Variants of a nanobody modelled against an Inovirus Gp2 family protein from Pseudoalteromonas

Target sequence: MPSQLVQKLKDKYGVEVHYQKLSEESYIALEIMNFPSGYYYDIIKATLKQLDVMLCKFSKVLVLRLDLRLEQYSKDNKVVSQFINSIQKKIKNTYGEFAYIWVREQNKADKQHYHIAYFFNGHKIIHPSKVISLIQAGWFKASAGGTLYVPEHCFYQLFINQPNFYDNFKEAVYRLSYLAKCYSKRRVSQSVKNYSSSRLEYNEGS

Starting nanobody, numbered sequentially along the chain: QVQLVESGGGLVQAEGSLRLSCLVSGDASYVGSMGWYRQAPGKQREFVARISFLLHKTYADSVRGRFTISKDNSKKTLYLQMGSLQPEDTAVYYCRLGGDIIYWGQGTQVTVSS

All structures and binding outcomes below were predicted in silico, and none was measured.

1. The swap S33P replaced a CDR1 serine that rested against target Cys56. The variant outperformed the starting nanobody in silico and became the working design. Pro33 kept that contact, while binder Ser70 lost its hydrogen bond to target Glu24. The contacts did not explain the gain, although proline may have stiffened the loop.

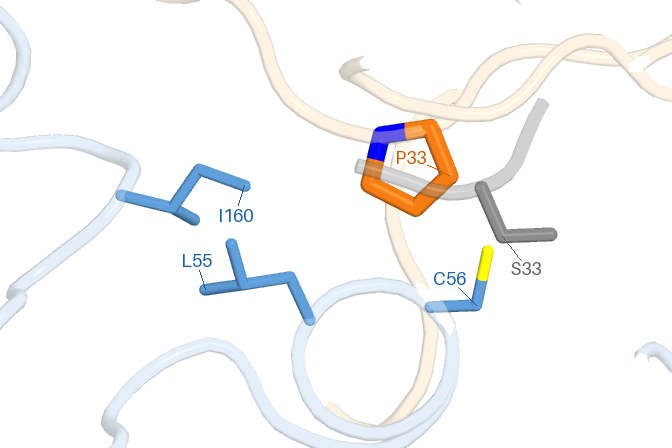
S33P beside target Leu55, Cys56 and Ile160, with the old side chain gray, the new one orange and target residues blue. In every panel, a dashed line is a polar contact in that particular model; some don't hold up in repeat predictions, and the text doesn't count them.

2. F53K altered a CDR2 phenylalanine that lay against target Phe165, Tyr166 and Phe169 and hydrogen-bonded through its backbone to target Asp52. In silico, this variant underperformed severely and was discarded. No reliable binding arrangement emerged, probably because a charged lysine could not replace a ring among aromatic side chains.

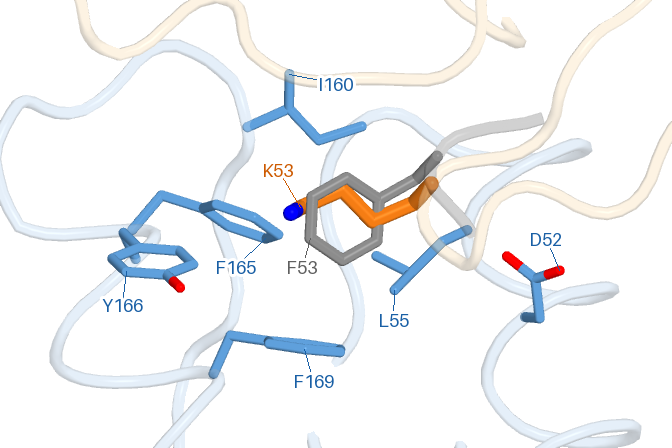
F53K with target Asp52, Leu55, Phe165, Tyr166 and Phe169.

3. V31N, G32A and L55G came together. Binder Val31 had touched target Phe165, Gly32 had grazed Ile160, and binder Leu55 had leaned on target Leu22. The combination outperformed the working design in silico and replaced it. Asn31 met target Ile160, Phe165 and Tyr166, and Ala32 settled on Ile160. Gly55 made little contact, but neighbouring Leu54 gained a backbone hydrogen bond to target Gln20, and Asn73 bonded to target Ser26. Closer CDR1 packing and a more flexible CDR2 may both have helped.

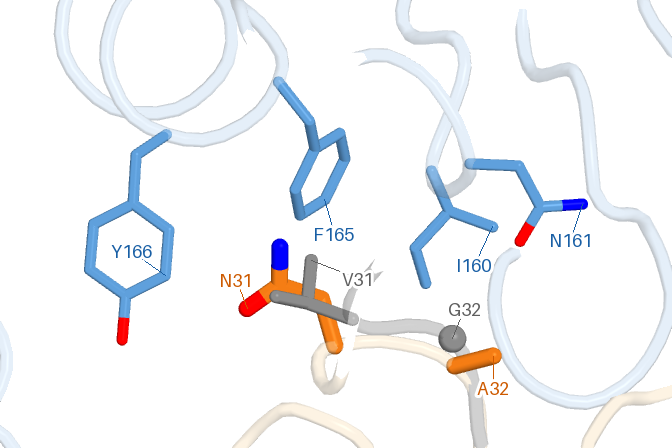
V31N and G32A near target Ile160, Phe165 and Tyr166.

4. N31T, A32G and G55L changed the same positions, where Asn31 touched target Ile160, Phe165 and Tyr166, Ala32 touched Ile160, and Gly55 skimmed Lys21 and Leu22. The result underperformed in silico and was dropped. Thr31 and Gly32 scarcely reached the target, and although binder Leu55 regained target Leu22, Leu54 lost its hold on Gln20. Undoing those earlier gains probably accounted for the decline.

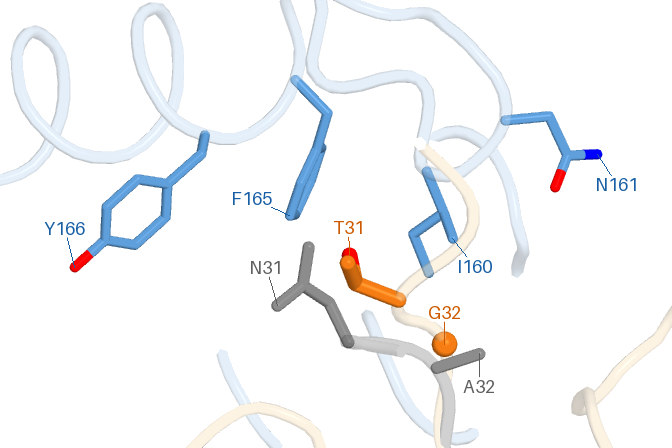
N31T and A32G near target Ile160, Phe165 and Tyr166.

5. N31D, P33T and I101N replaced the asparagine against target Ile160, Phe165 and Tyr166, the proline on Cys56, and a CDR3 isoleucine that brushed Ser59, His123 and Asn161. The variant underperformed by a wide margin in silico and was set aside. All the new side chains made only marginal contact, suggesting that CDR1 had loosened from a largely nonpolar surface.

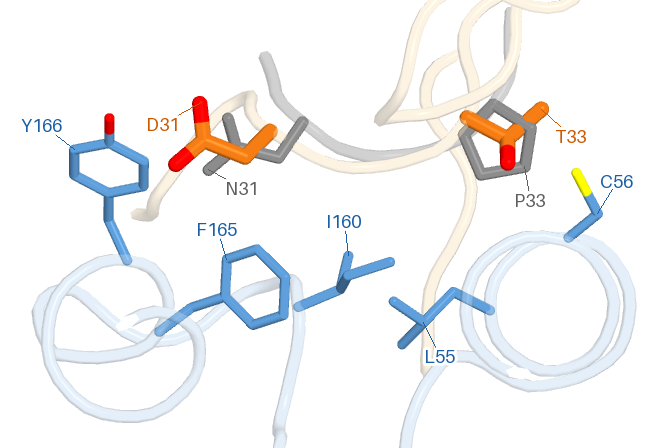
N31D and P33T with target Cys56, Ile160, Phe165 and Tyr166.

6. In CDR2, S52R, T58Q and Y59K replaced a serine hydrogen-bonded to target Asp52 and residues that lightly touched the target around Glu204. Heavy underperformance in silico ruled the variant out. The model could not place it with confidence. Despite its complementary charge, arginine may have been too long for the serine's site, though the swaps were not separated.

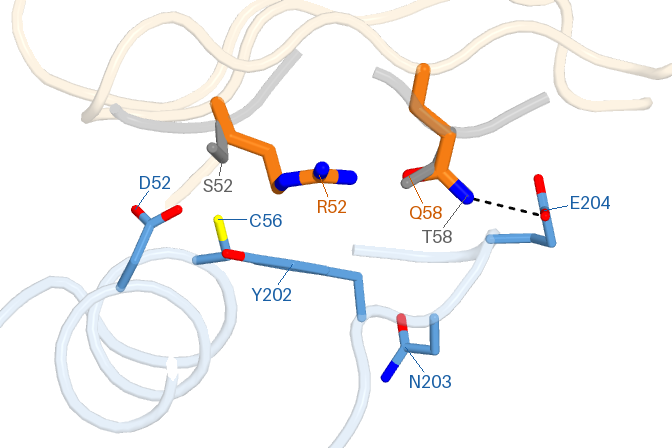
S52R and T58Q with target Asp52, Tyr202, Asn203 and Glu204.

7. P33L put leucine in place of the proline on target Cys56. It underperformed the working design in silico, so proline stayed. Leu33 reached target Tyr202 and Glu204 as well as Cys56, but binder Asn31 lost Phe165 and Tyr166, and Phe53 lost Tyr166. The larger side chain apparently eased the loops away from the target's aromatic patch.

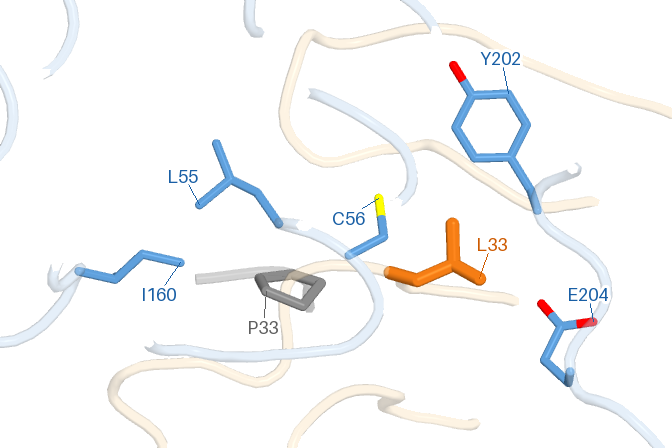
P33L with target Cys56, Tyr202 and Glu204.

8. S29N, Y30F and G98L were combined. Binder Ser29 had bonded to the backbone of target Ile160 and touched Asn161, whereas Tyr30 and Gly98 had no consistent partner. This variant outperformed the working design in silico, and all three swaps were carried forward. Asn29 kept the backbone bond and added packing and a hydrogen bond with target Tyr166, while Leu98 covered Cys56, Phe58 and Ser59. Phe30 remained unengaged, and Asn31 traded its earlier packing for target Leu22. The new contacts at positions 29 and 98 were plausible sources of the gain.

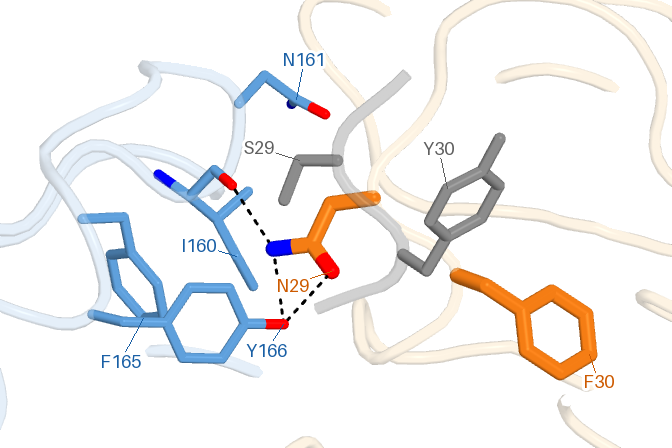
S29N and Y30F near target Ile160, Asn161 and Tyr166.

9. N29D, F53L and L54D affected the asparagine bonded to target Ile160 and Tyr166, the ring among Leu22, Ile28, Leu55 and the aromatic patch, and the leucine against Leu48, Asp52 and Phe169. In silico the variant underperformed drastically and was rejected. No dependable complex was predicted. Binder Asp54 would have put negative charge beside target Asp52, and Leu53 would have filled less of the hydrophobic site.

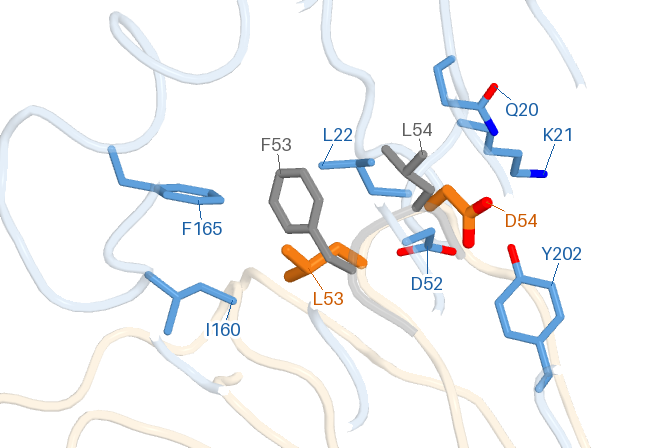
L54D and F53L, laid onto the earlier design's pose, with target Leu22, Asp52 and Phe165.

10. S52E changed only the binder serine that bonded to target Asp52 and rested on Tyr202. That was enough to make the variant underperform sharply in silico, and serine was retained. The model found no convincing placement, probably because glutamate both crowded the site and repelled the target's aspartate.

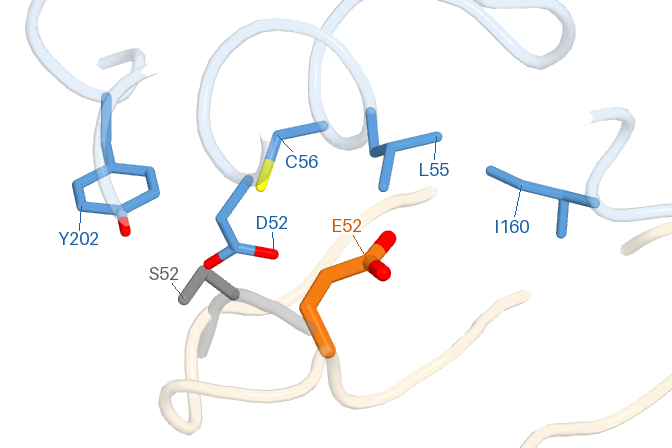
S52E with target Asp52 and Tyr202.

11. N31V, R50Y and L54S were introduced together. Binder Asn31 had touched target Leu22 and bonded to Tyr166, Arg50 had touched Cys56 and bonded to the Tyr202 backbone, and Leu54 had packed against Leu48, Asp52 and Phe169. The variant greatly underperformed in silico and was not kept. Its position on the target was unresolved, perhaps because hydrogen bonding and hydrophobic bulk were given up at once.

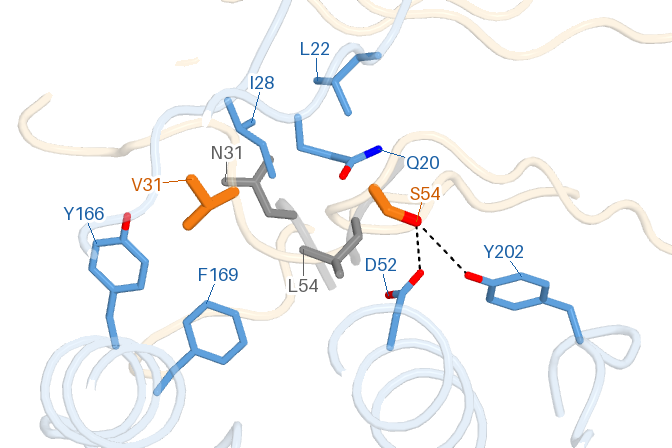
L54S and N31V with target Leu22, Asp52, Tyr166 and Phe169.

12. N31I, F53G and T58R replaced the asparagine at target Leu22 and Tyr166, the ring in the hydrophobic site, and a threonine on Tyr202. Marked underperformance in silico left the working design in place. The nanobody shifted, with Ile31 against the target's aromatic patch and Arg58 bonded to the Glu204 backbone. Gly53 retained only its backbone bond to target Asp52, and the new contacts probably could not compensate for the missing ring.

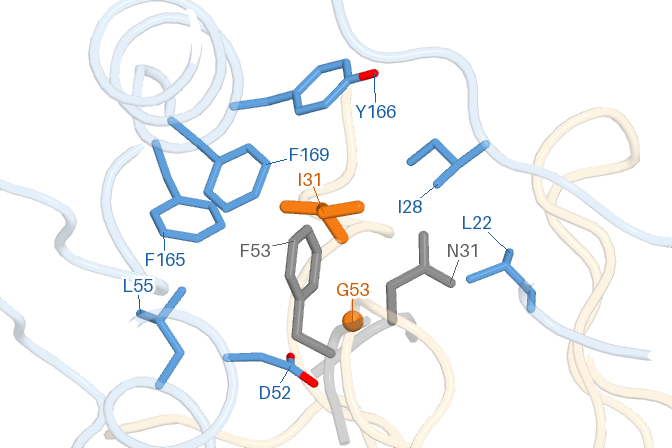
F53G and N31I with target Leu22, Asp52, Phe165, Tyr166 and Phe169.

13. N29S, N31D and T58S altered both asparagines bonded to target Tyr166 and the threonine on Tyr202. The variant underperformed in silico and went no further. Asp31 preserved the Leu22 and Tyr166 contacts, but Ser29 left target Ile160 and Tyr166 for Asn161, and Ser58 only grazed Tyr202. The shorter serines may therefore have mattered more than the added charge.

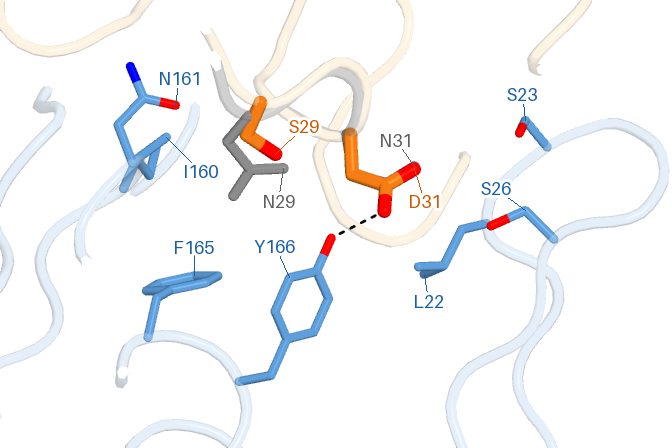
N31D and N29S with target Leu22, Ile160, Asn161 and Tyr166.

14. N29M, P33I and T58L substituted hydrophobic side chains for the binder residues at target Ile160 and Tyr166, Cys56, and Tyr202, respectively. In silico they underperformed heavily as a set and were abandoned. The nanobody was repositioned, bringing Ile33 to target Phe165 and Leu58 to Cys56. Met29 had no steady partner and Asn31 lost its bond to Tyr166, so disrupted CDR1 hydrogen bonding probably contributed.

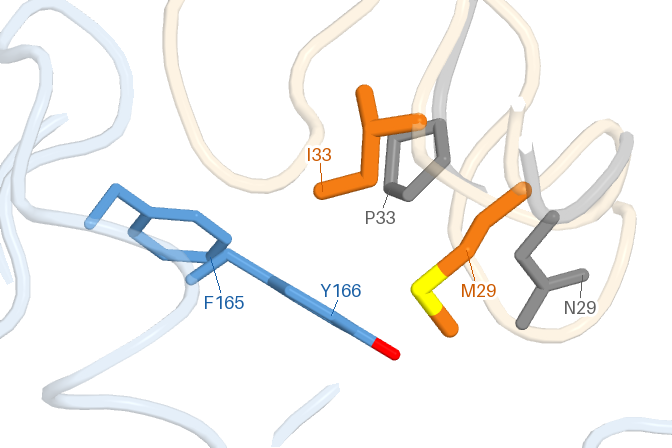
N29M and P33I near target Phe165 and Tyr166, with the old binder laid onto the new pose.

15. H56K, G99W and D100N changed a histidine on target Tyr202, a glycine whose backbone bonded to Ser59 and Asn161, and an aspartate loosely near that same pair. This combination underperformed in silico and was not adopted. Lys56 kept Tyr202 and Asn100 touched Asn161, while Trp99 lay against Ile160 and Asn161 but bonded only to Ser59. Binder Asn29 and Ala32 both lost target Ile160, suggesting that tryptophan had displaced CDR1.

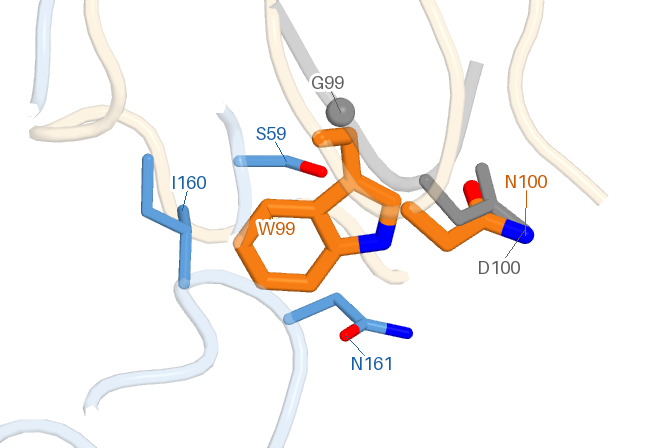
G99W and D100N with target Ser59, Ile160 and Asn161.

16. N31L, L98N and G99A replaced the asparagine at target Leu22 and Tyr166, the leucine over Cys56, Phe58 and Ser59, and the glycine bonded to Ser59 and Asn161. The working design stood, since the variant underperformed in silico. Leu31 kept only Leu22, Asn98 exchanged its packing for a bond to the Cys56 backbone, and Ala99 lost the bond to Asn161. Each loss could have contributed.

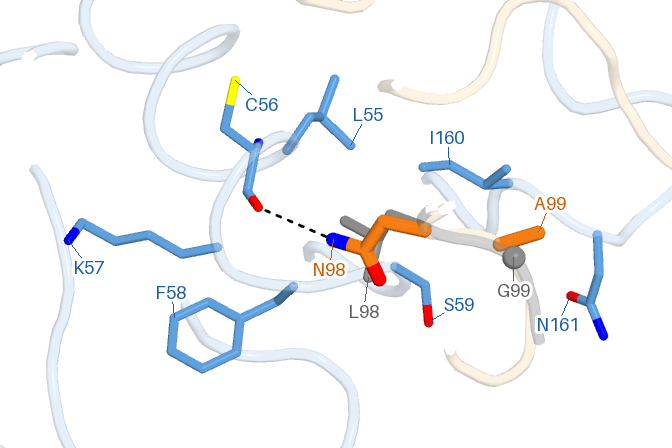
L98N and G99A with target Cys56, Phe58, Ser59 and Asn161.

17. R50K, F53Y and D100Q involved the arginine at target Cys56 and Tyr202, the ring in the hydrophobic site, and the aspartate brushing Ser59 and Asn161. Although chemically modest, the swaps underperformed severely in silico and were discarded. Lys50 bonded to the target Asn203 backbone instead, and Gln100 bonded to His123. Tyr53 kept Phe165 and Phe169 but lost target Leu22, Ile28, Leu55 and Tyr166, so its hydroxyl may have been poorly accommodated.

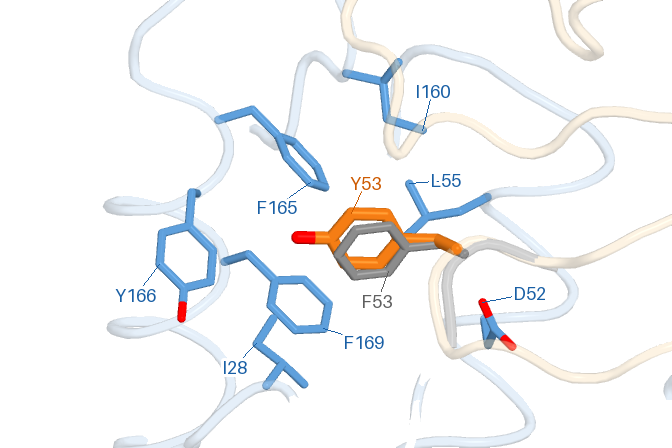
F53Y with target Ile28, Leu55, Phe165, Tyr166 and Phe169.

18. N31G, S52Y and L54Q replaced the asparagine bonded to target Tyr166, the serine bonded to Asp52, and the leucine against Leu48 and Phe169. The variant underperformed to a large degree in silico and was rejected. No credible docking was obtained. Tyrosine was plausibly too bulky for position 52, and glutamine too polar for position 54.

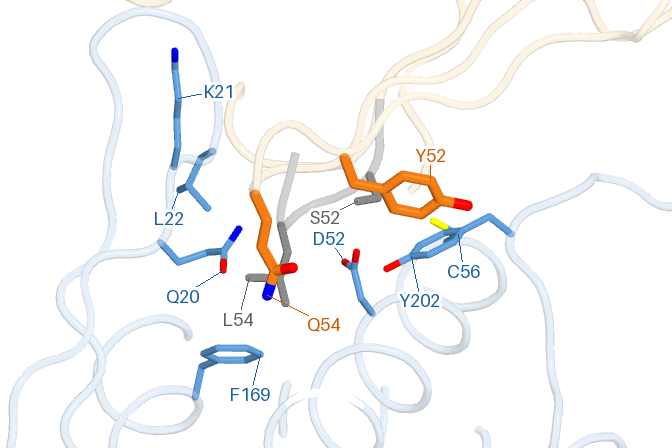
L54Q and S52Y, laid onto the earlier design's pose, with target Asp52, Phe169 and Tyr202.

The best design overall was variant 8, which carried S29N, Y30F, V31N, G32A, S33P, L55G and G98L. It far outperformed the starting nanobody in silico, with a confidently predicted interface.

Final sequence: QVQLVESGGGLVQAEGSLRLSCLVSGDANFNAPMGWYRQAPGKQREFVARISFLGHKTYADSVRGRFTISKDNSKKTLYLQMGSLQPEDTAVYYCRLLGDIIYWGQGTQVTVSS

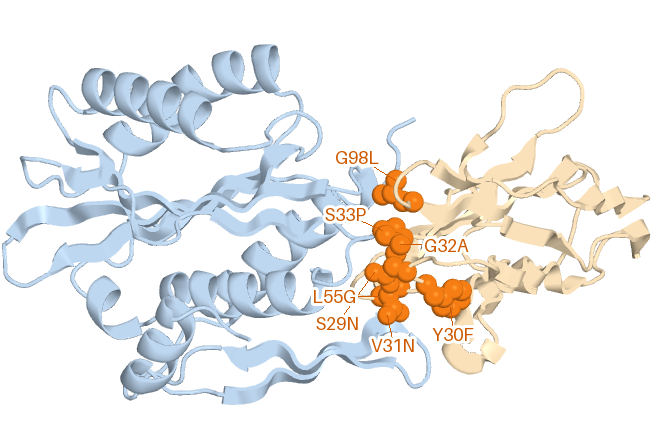
The final complex, with the target pale blue, the binder pale orange and side chains that differ from the start shown as orange spheres.

The predictions favored an interface centred on CDR2. Binder Phe53 filled the hydrophobic site formed by target Leu22, Ile28, Leu55, Phe165, Tyr166 and Phe169, while small, neutral Ser52 and the backbone at positions 53 and 54 bonded to target Asp52. Single swaps supported phenylalanine at 53, serine at 52, and proline at 33 against target Cys56.

The other preferences were inferred from combined swaps. They included asparagines at 29 and 31 to bond with target Tyr166, alanine at 32 against Ile160, leucine at 54 against Leu48 and Phe169, and glycine at 55. Arg50 and Thr58 suited the surface around target Tyr202, Leu98 covered Cys56 and Phe58, and Gly99 offered its backbone to Ser59 and Asn161. The predictions disfavored charge or bulk at 52, charged, polar or smaller residues at 53 and 54, and larger side chains at 33 and 99, whose added contacts came with losses elsewhere.